# Stepwise substitutions in a nanobody against a Flavobacteriales thioesterase

The starting design is a nanobody (VHH) that sits across helix, strand and loop residues of a thioesterase from Flavobacteriales, using all three CDRs and part of its framework.

Target sequence: MSFVYHANYVKYFEMGRISWLRNLGFSYKEMEEQGILLPVIELKINFRQSARFDDELTLLTKLIKKPSYTIEFKYEIFKKEEIITFGYTKLIFIKSSNNKPIRCPLNILEAINLEP

Starting nanobody: QVQLQESGGGLVQAGGSLRLSCAGSGRTLFIVIMAWFRQAPGKEREFVSSIILSNGQAVYRDSVKGRFTIARDNAANAVYLQMNSLKPEDTAVYYCAALDSLTLQDYWGQGTQVTVSS

Predicted starting complex, target first:
Amino acid sequence: MSFVYHANYVKYFEMGRISWLRNLGFSYKEMEEQGILLPVIELKINFRQSARFDDELTLLTKLIKKPSYTIEFKYEIFKKEEIITFGYTKLIFIKSSNNKPIRCPLNILEAINLEP
Amino acid sequence: QVQLQESGGGLVQAGGSLRLSCAGSGRTLFIVIMAWFRQAPGKEREFVSSIILSNGQAVYRDSVKGRFTIARDNAANAVYLQMNSLKPEDTAVYYCAALDSLTLQDYWGQGTQVTVSS
């Protein structure tokens, strides 16, 4: 049996953020091509149970609060219906040309406010 | 690109200690996790320990918990693995790995040999 470690969960979390952003009509890749980077600056993982390589896992990704220079997500990973891991990321919007912080793009902020 | 350079491996008697180092160079700004893996001959590569660079949270394989300690030096873009009470089953090539949060690409060092004689 294989053991899932930290880095695998970070990749799961990123997949969740990609899906969350796409559901708002935006793409990480397009943001990066326009000179906006969104690196993780804080990461927390709370393991409740170990997961095996071949486990079927479900990921829920939720925005914690309205973004500013940062955007914060929480994550819940389920094996079947039982939560096995909690996650948290804080990401920062930066301009790729100078690596300086910028605020969350206005169009993303507006889309968040219109979400049902 | 990120390059990782391990050092500190060698031959040691059972019960002894070694300290492995892994230094990162290149575009390391967005590295969020660094880790140690190991691979014994004829075995698959296995997780040993990892550390979240932003807060120092560490995870260990059960068989090394209490004997190995991972530590970070963010100013040097480096992590260390202090290996105490070494056993013959700890013999392996030890690999440093890093996860870039921007690209989600894994980067790997070339490995350093640790040999624990009985």

Residues are numbered sequentially along each chain, not by an antibody scheme. In CDR1, F30 rests on target L37, P39 and I94, V32 on target V40, and I33 on target H6, V10 and L43. CDR2 gathers around target H6 and hydrogen bonds to the strand backbone at target L43 and I45. CDR3 spans the target's helical A7, V10, K11 and E14 and its loop residues L37 and V40, while framework F37 and F47 cover target Y5.

Every structure and every effect on binding described here comes from computation, and none has been measured. Each step alters the incumbent, the best design so far.

## Step 1: D106F

D106F in CDR3 leaves the ranking essentially unchanged. The aspartate's salt bridge to target K11 gives way to phenylalanine packing on target A7, and binder L104 also loses touch with that lysine. The new nonpolar contact may offset these losses. The starting design remains the incumbent.

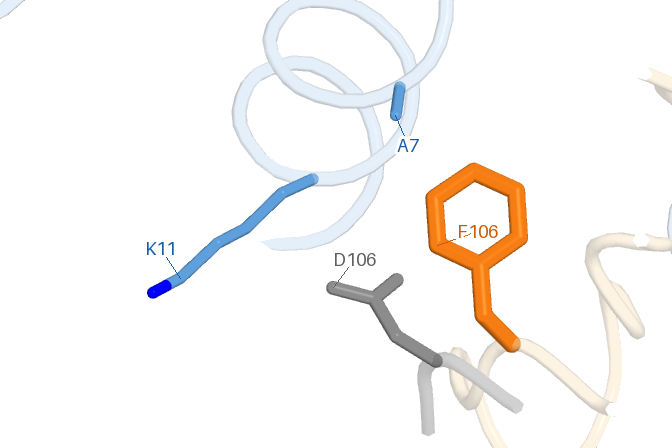
D106F is shown with the old side chain in gray, the new one in orange and target A7 and K11 in blue. Throughout, dashed lines are the polar contacts of just the one model drawn; the text goes by what most predictions agree on, which may be fewer bonds.

## Step 2: Q57W and L102P

Together, Q57W in CDR2 and L102P in CDR3 rank far lower. In the incumbent, Q57 hydrogen bonds to the backbone of target I45 and L102 lies against target L37; the variant cannot be placed reliably. Tryptophan's bulk or proline's backbone restriction could be responsible, and neither is kept.

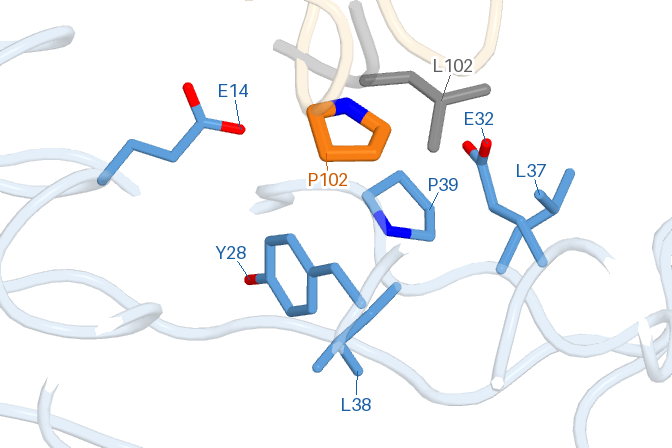
L102P is shown with target E14, Y28, E32, L37, L38 and P39.

## Step 3: I33V

I33V in CDR1 is predicted to boost binding and gives a new incumbent. Isoleucine touches target H6, V10 and L43, whereas valine, one carbon smaller, keeps only H6. The contacts do not explain the gain, although a smaller side chain may sit more easily against the helix.

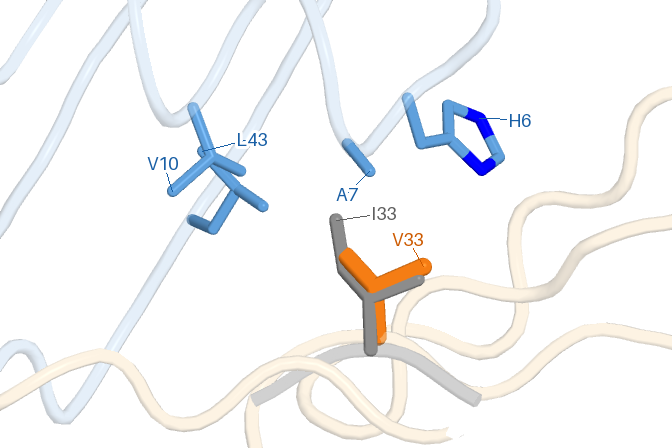
I33V appears beside target H6, A7, V10 and L43.

## Step 4: F30G

With F30G in CDR1, the design ranks higher, and the glycine is carried forward. The phenylalanine ring lies on target P39 and I94, while glycine only grazes target P39 and V40. Neighbouring binder L29 now reaches target P39, which suggests that removing the ring lets CDR1 settle differently against the target loop.

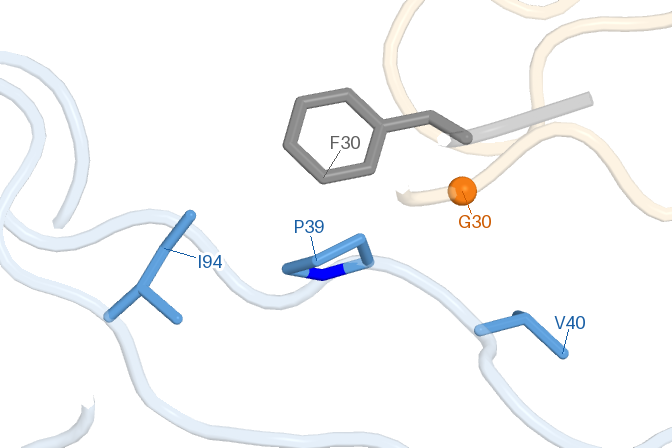
F30G is drawn with target P39, V40 and I94.

## Step 5: I52L

The CDR2 substitution I52L ranks worse and is dropped. Both isomers contact target H6, L43 and I45, and binder Q57 even gains a hydrogen bond to target H6. The contacts offer no clear cause; isoleucine's branching near the backbone may simply fit better between helix and strand.

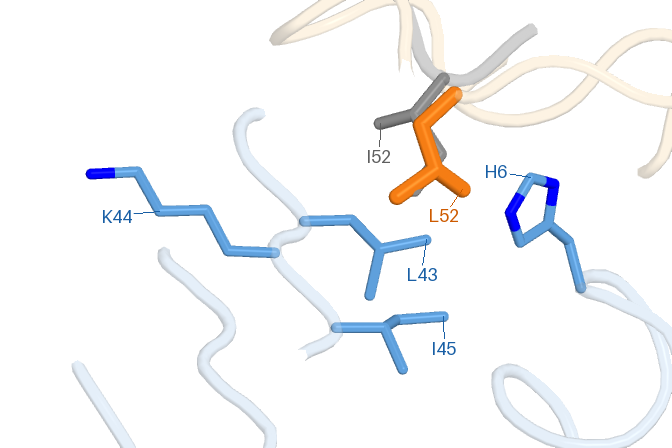
Target H6, L43, K44 and I45 are shown around I52L.

## Step 6: V32I and S101I

Combining V32I in CDR1 with S101I in CDR3 is predicted to diminish binding sharply. In the incumbent, V32 nestles against target V10, V40 and L43, and S101 touches target V40 and hydrogen bonds to its backbone. The variant has no dependable pose and is discarded. Both substitutions add bulk near target V40 and one removes a hydroxyl, so either could be the cause.

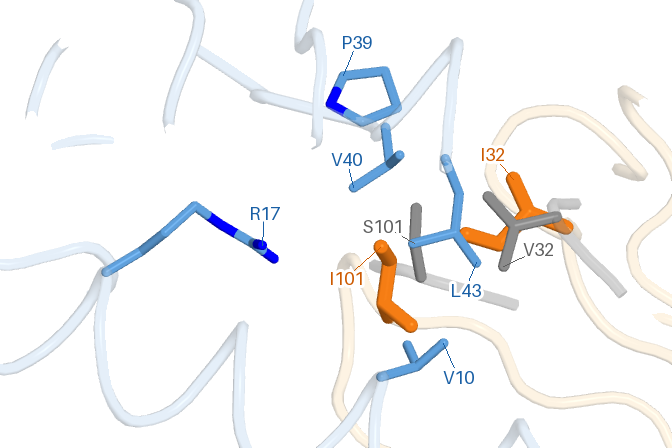
V32I and S101I are shown with target V10, R17, P39, V40 and L43.

## Step 7: L99F

L99F in CDR3 ranks lower, so leucine stays. Leucine spans target F3, A7 and V10, but phenylalanine meets only A7. Elsewhere, binder S50 gains packing on target H6 and binder N55 a hydrogen bond to the backbone of target L43, without making up the difference. A flat ring probably follows this helical surface less well.

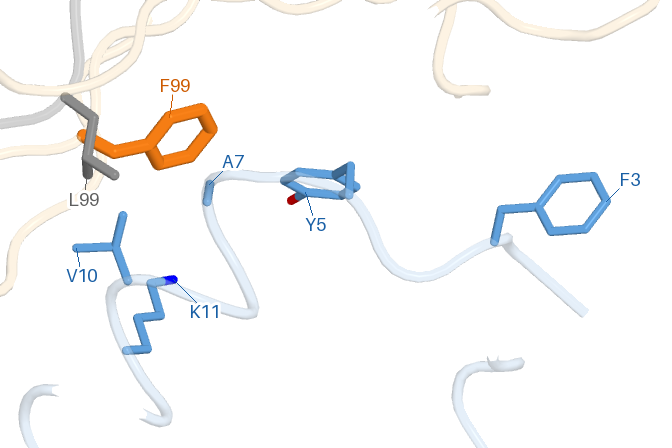
L99F appears with target F3, Y5, A7, V10 and K11.

## Step 8: I52R and D106N

The design carrying I52R in CDR2 and D106N in CDR3 ranks far worse and is set aside. Beforehand, I52 lies among target H6, L43 and I45, and D106 in this incumbent touches target F3. Afterwards, the nanobody's placement is uncertain. A long, charged arginine plausibly suits that largely nonpolar patch poorly, but its effect cannot be separated from that of D106N.

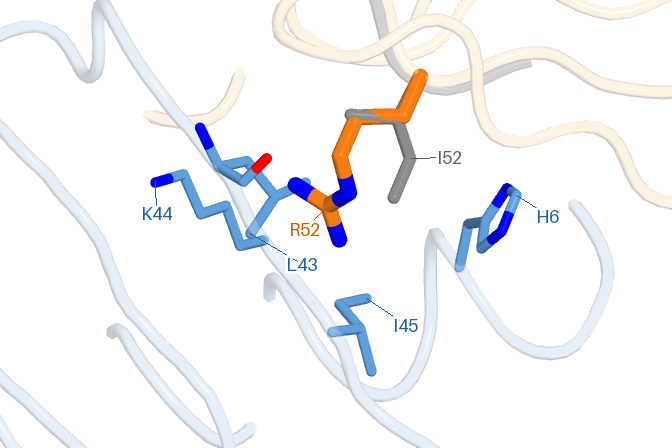
I52R is laid onto the earlier design's pose, with target H6, L43, K44 and I45.

## Step 9: G30L and I51N

G30L in CDR1 and I51N in CDR2 together rank far lower, and neither is retained. Glycine's light touch on target P39 and V40 gives way to a leucine with no lasting contact, and binder L29 leaves target P39. Position 51 only brushes target H6 in either form.

In CDR3, S101 now bonds to the backbone of target V40 through its own backbone, and L104 gains contact with target V10. Leucine may disturb CDR1, or the polar asparagine may weaken the nanobody's internal packing.

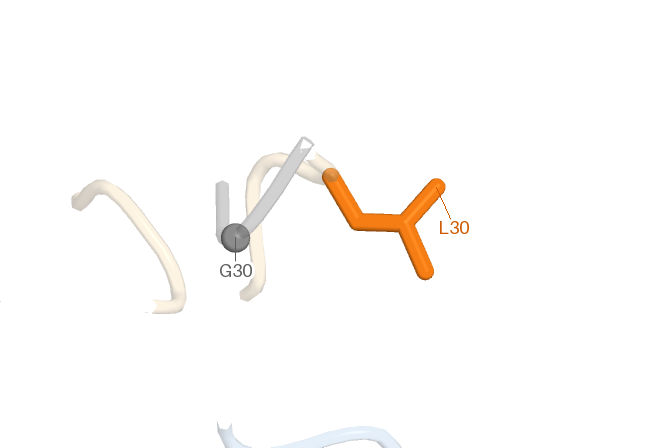
G30L is shown with the old binder laid onto the new pose and no target residue near enough to draw.

## Step 10: A97P

At the base of CDR3, A97P is predicted to diminish binding. Alanine rests against target F3, whereas proline makes no consistent contact with the target. Proline also removes a backbone hydrogen bond donor and may distort the start of the loop. The incumbent keeps alanine.

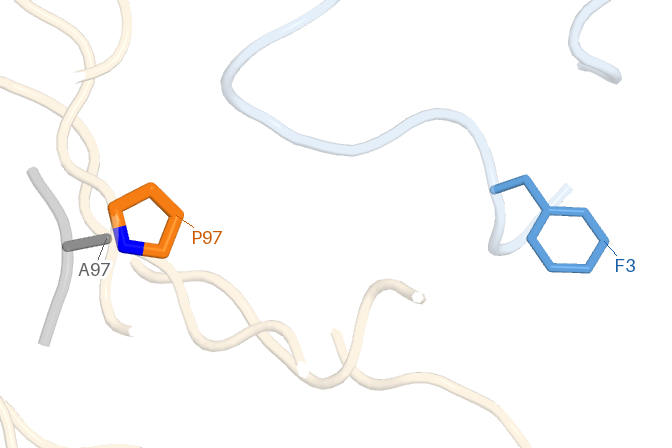
A97P is drawn with target F3.

## Step 11: L29Y

L29Y in CDR1 ranks worse and is not adopted. Tyrosine preserves leucine's contacts with target P39 and I94 and adds both packing and a hydrogen bond to target N99. These additions do not account for the result, though an exposed hydrogen bond often gains little because it replaces bonds to water.

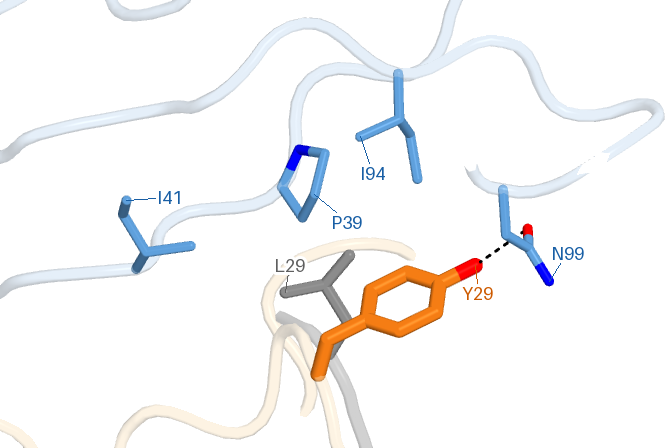
L29Y appears beside target P39, I41, I94 and N99.

## Step 12: L102Y

With L102Y in CDR3, the design ranks far lower, and the incumbent stands. Leucine covers target L37 and P39, while tyrosine retains only L37. This nonpolar stretch of loop seems to accommodate a compact aliphatic group better than a long aromatic one with a polar tip.

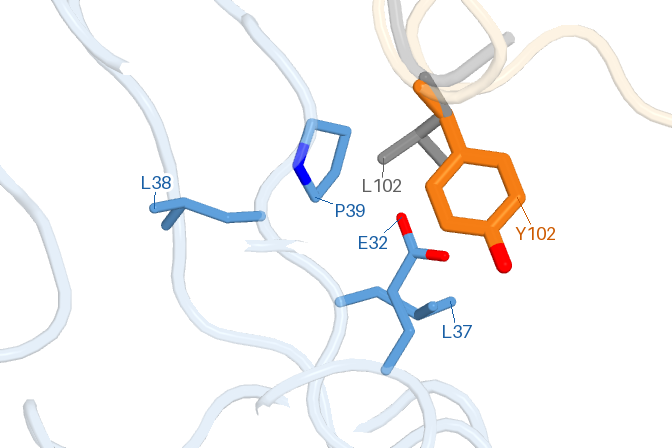
L102Y is shown with target E32, L37, L38 and P39.

## Step 13: S101W

S101W in CDR3 is predicted to diminish binding greatly and is rejected. Serine sits against target V40 and hydrogen bonds to its backbone; with tryptophan, no trustworthy pose emerges. The large ring probably cannot fit where the small hydroxyl reaches the main chain, a reading consistent with step 6.

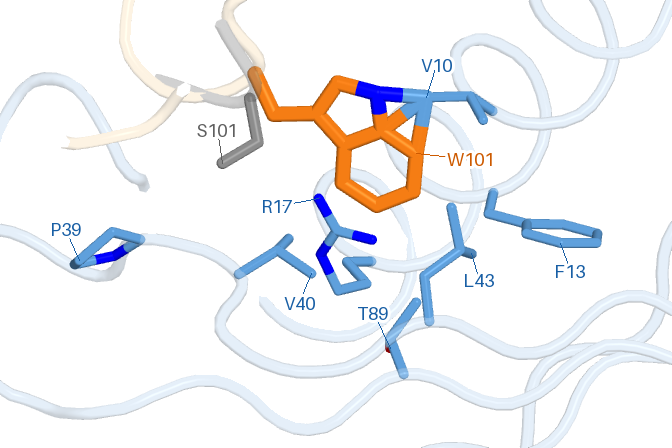
S101W is drawn among target V10, F13, R17, P39, V40, L43 and T89.

## Step 14: V33T

V33T in CDR1 ranks better and joins the incumbent. Valine contacts target H6, and threonine contacts both H6 and the adjacent A7. The side chains are similar in shape, with a hydroxyl replacing a methyl group. No new hydrogen bond to the target appears, so the gain may reflect a closer fit to the helix.

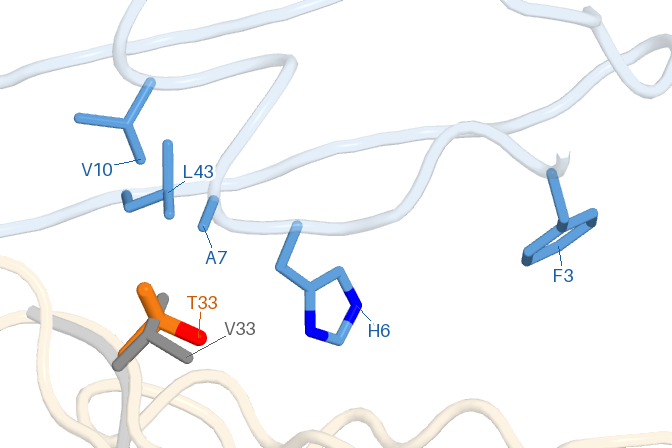
V33T appears with target F3, H6, A7, V10 and L43.

## Step 15: S54K and L102I

Pairing S54K in CDR2 with L102I in CDR3 is predicted to boost binding, and both are carried forward. Serine touches target E42 and hydrogen bonds to the backbone of target L43. Lysine gives up that bond but stays against the glutamate and forms a salt bridge with it. Isoleucine, like leucine, covers target L37 and P39.

Binder Q57 also gains a hydrogen bond to target H6, and binder V59 a contact with target F47. The charge pair is a plausible source of the gain, although this step alone cannot separate the substitutions.

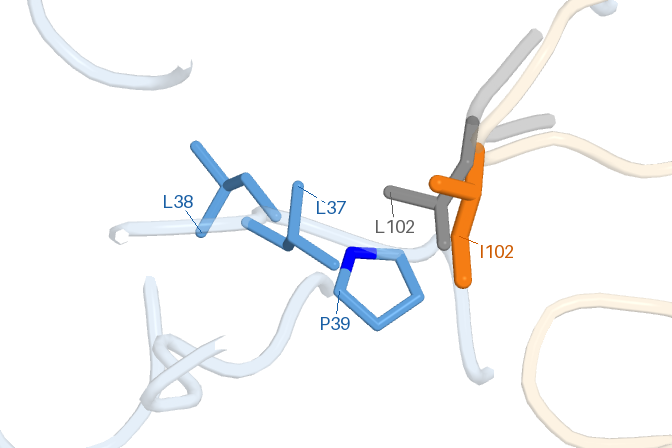
L102I is shown beside target L37, L38 and P39.

## Step 16: D106L

D106L in CDR3 ranks far worse, so aspartate stays. Its salt bridge to target K11, present in this incumbent, disappears, and leucine finds no stable partner. The pose shifts, and binder T33 loses target A7. Phenylalanine is tolerated here in step 1, perhaps because it finds a replacement contact or because the surrounding design differs.

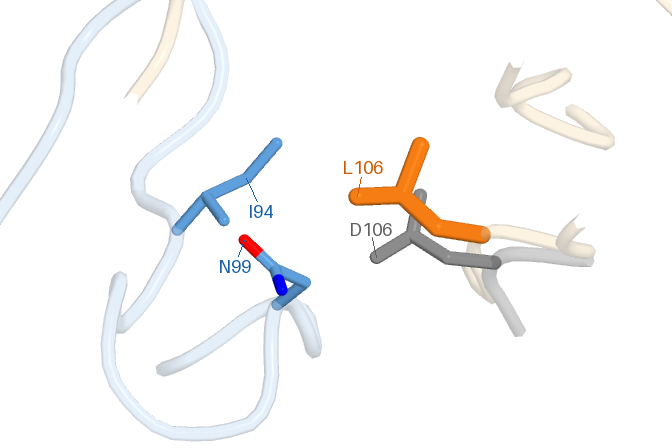
D106L is shown with target I94 and N99, with the old binder laid onto the new pose.

## Step 17: I102L

The reversion I102L in CDR3 ranks about level with the incumbent, which keeps isoleucine. Either isomer lies against target L37 and P39. Because the variant retains K54 and holds its rank, the gain in step 15 can reasonably be assigned to S54K.

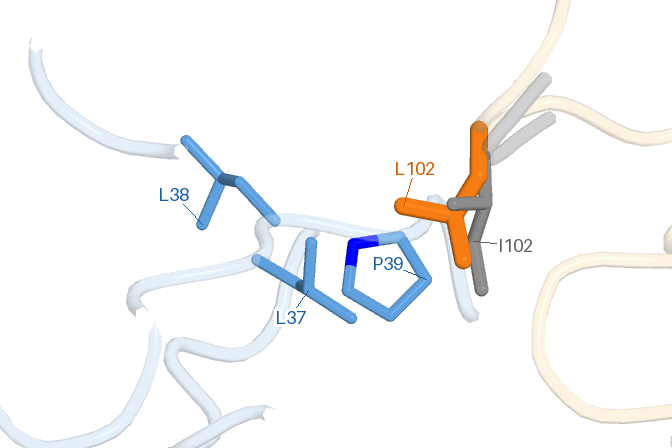
I102L is drawn with target L37, L38 and P39.

## Step 18: G30H

Introducing G30H into CDR1 gives a design that ranks far lower. Glycine only skims target P39 and V40, yet the histidine variant cannot be positioned with confidence. Glycine is retained, and its value probably lies in the loop shape it allows.

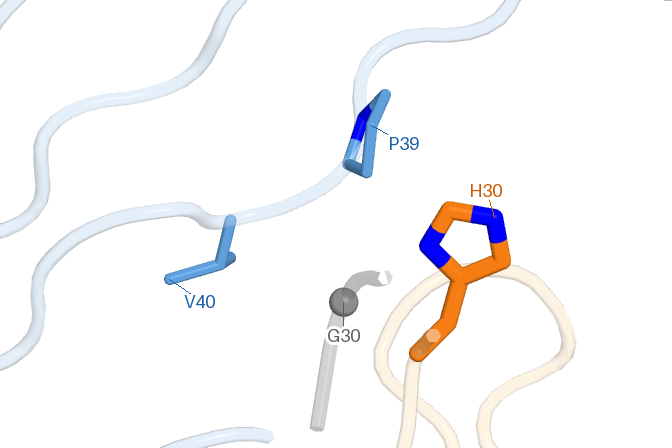
G30H appears beside target P39 and V40.

## Step 19: V59P

V59P in CDR2 is predicted to diminish binding severely and is not kept. Valine contacts target H6 and F47, whereas the proline variant yields no well-defined complex. Proline may disrupt the nanobody strand that presents this side of CDR2.

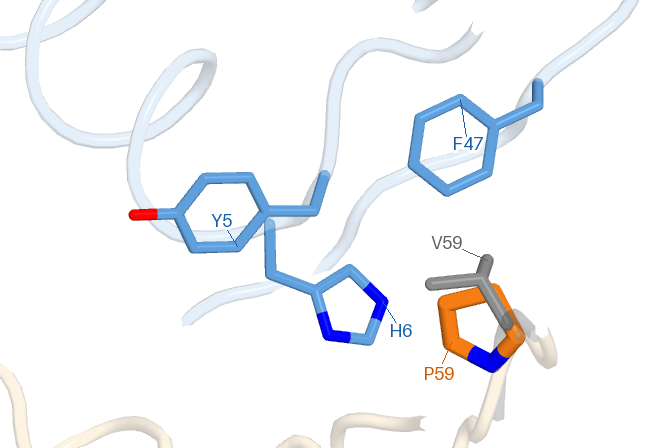
V59P is shown with target Y5, H6 and F47.

## The design with F30G, I33T, S54K and L102I

The incumbent from step 15 is the best design overall. It ranks far higher than the start, and its interface is predicted with confidence.

Final nanobody: QVQLQESGGGLVQAGGSLRLSCAGSGRTLGIVTMAWFRQAPGKEREFVSSIILKNGQAVYRDSVKGRFTIARDNAANAVYLQMNSLKPEDTAVYYCAALDSITLQDYWGQGTQVTVSS

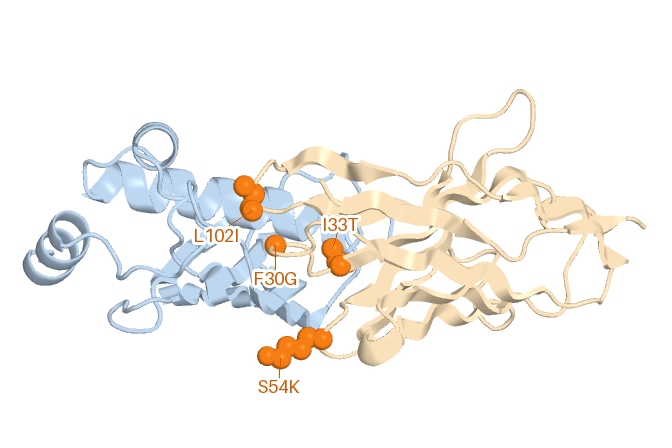
The whole final complex shows the target in pale blue and the binder in pale orange, with side chains that differ from the start as orange spheres.

## What the predictions favor

Around target H6 and the nearby strand, the predictions favor compact side chains branched near the backbone: threonine over valine or isoleucine at binder position 33, isoleucine over leucine at 52, and valine over proline at 59. Binder S50 and Q57 supply hydrogen bonds to that histidine, and framework F37 and F47 cover target Y5. Against target A7 and V10, leucine at 99 is preferred to phenylalanine.

Along the target loop from L37 to V40, the favored binder has leucine at 29, glycine at 30, a small hydrogen-bonding serine at 101, and either leucine or isoleucine at 102. Complementary charges complete the modelled interface, with binder K54 facing target E42 and binder D106 facing target K11, although the starting design tolerates phenylalanine at 106.

The predictions argue against aromatic replacements at 29, 99, 101 and 102, proline at 59 or 97, leucine at 106, and giving up glycine at 30. They favor side chains that fit this surface closely, even where a larger one makes more contacts.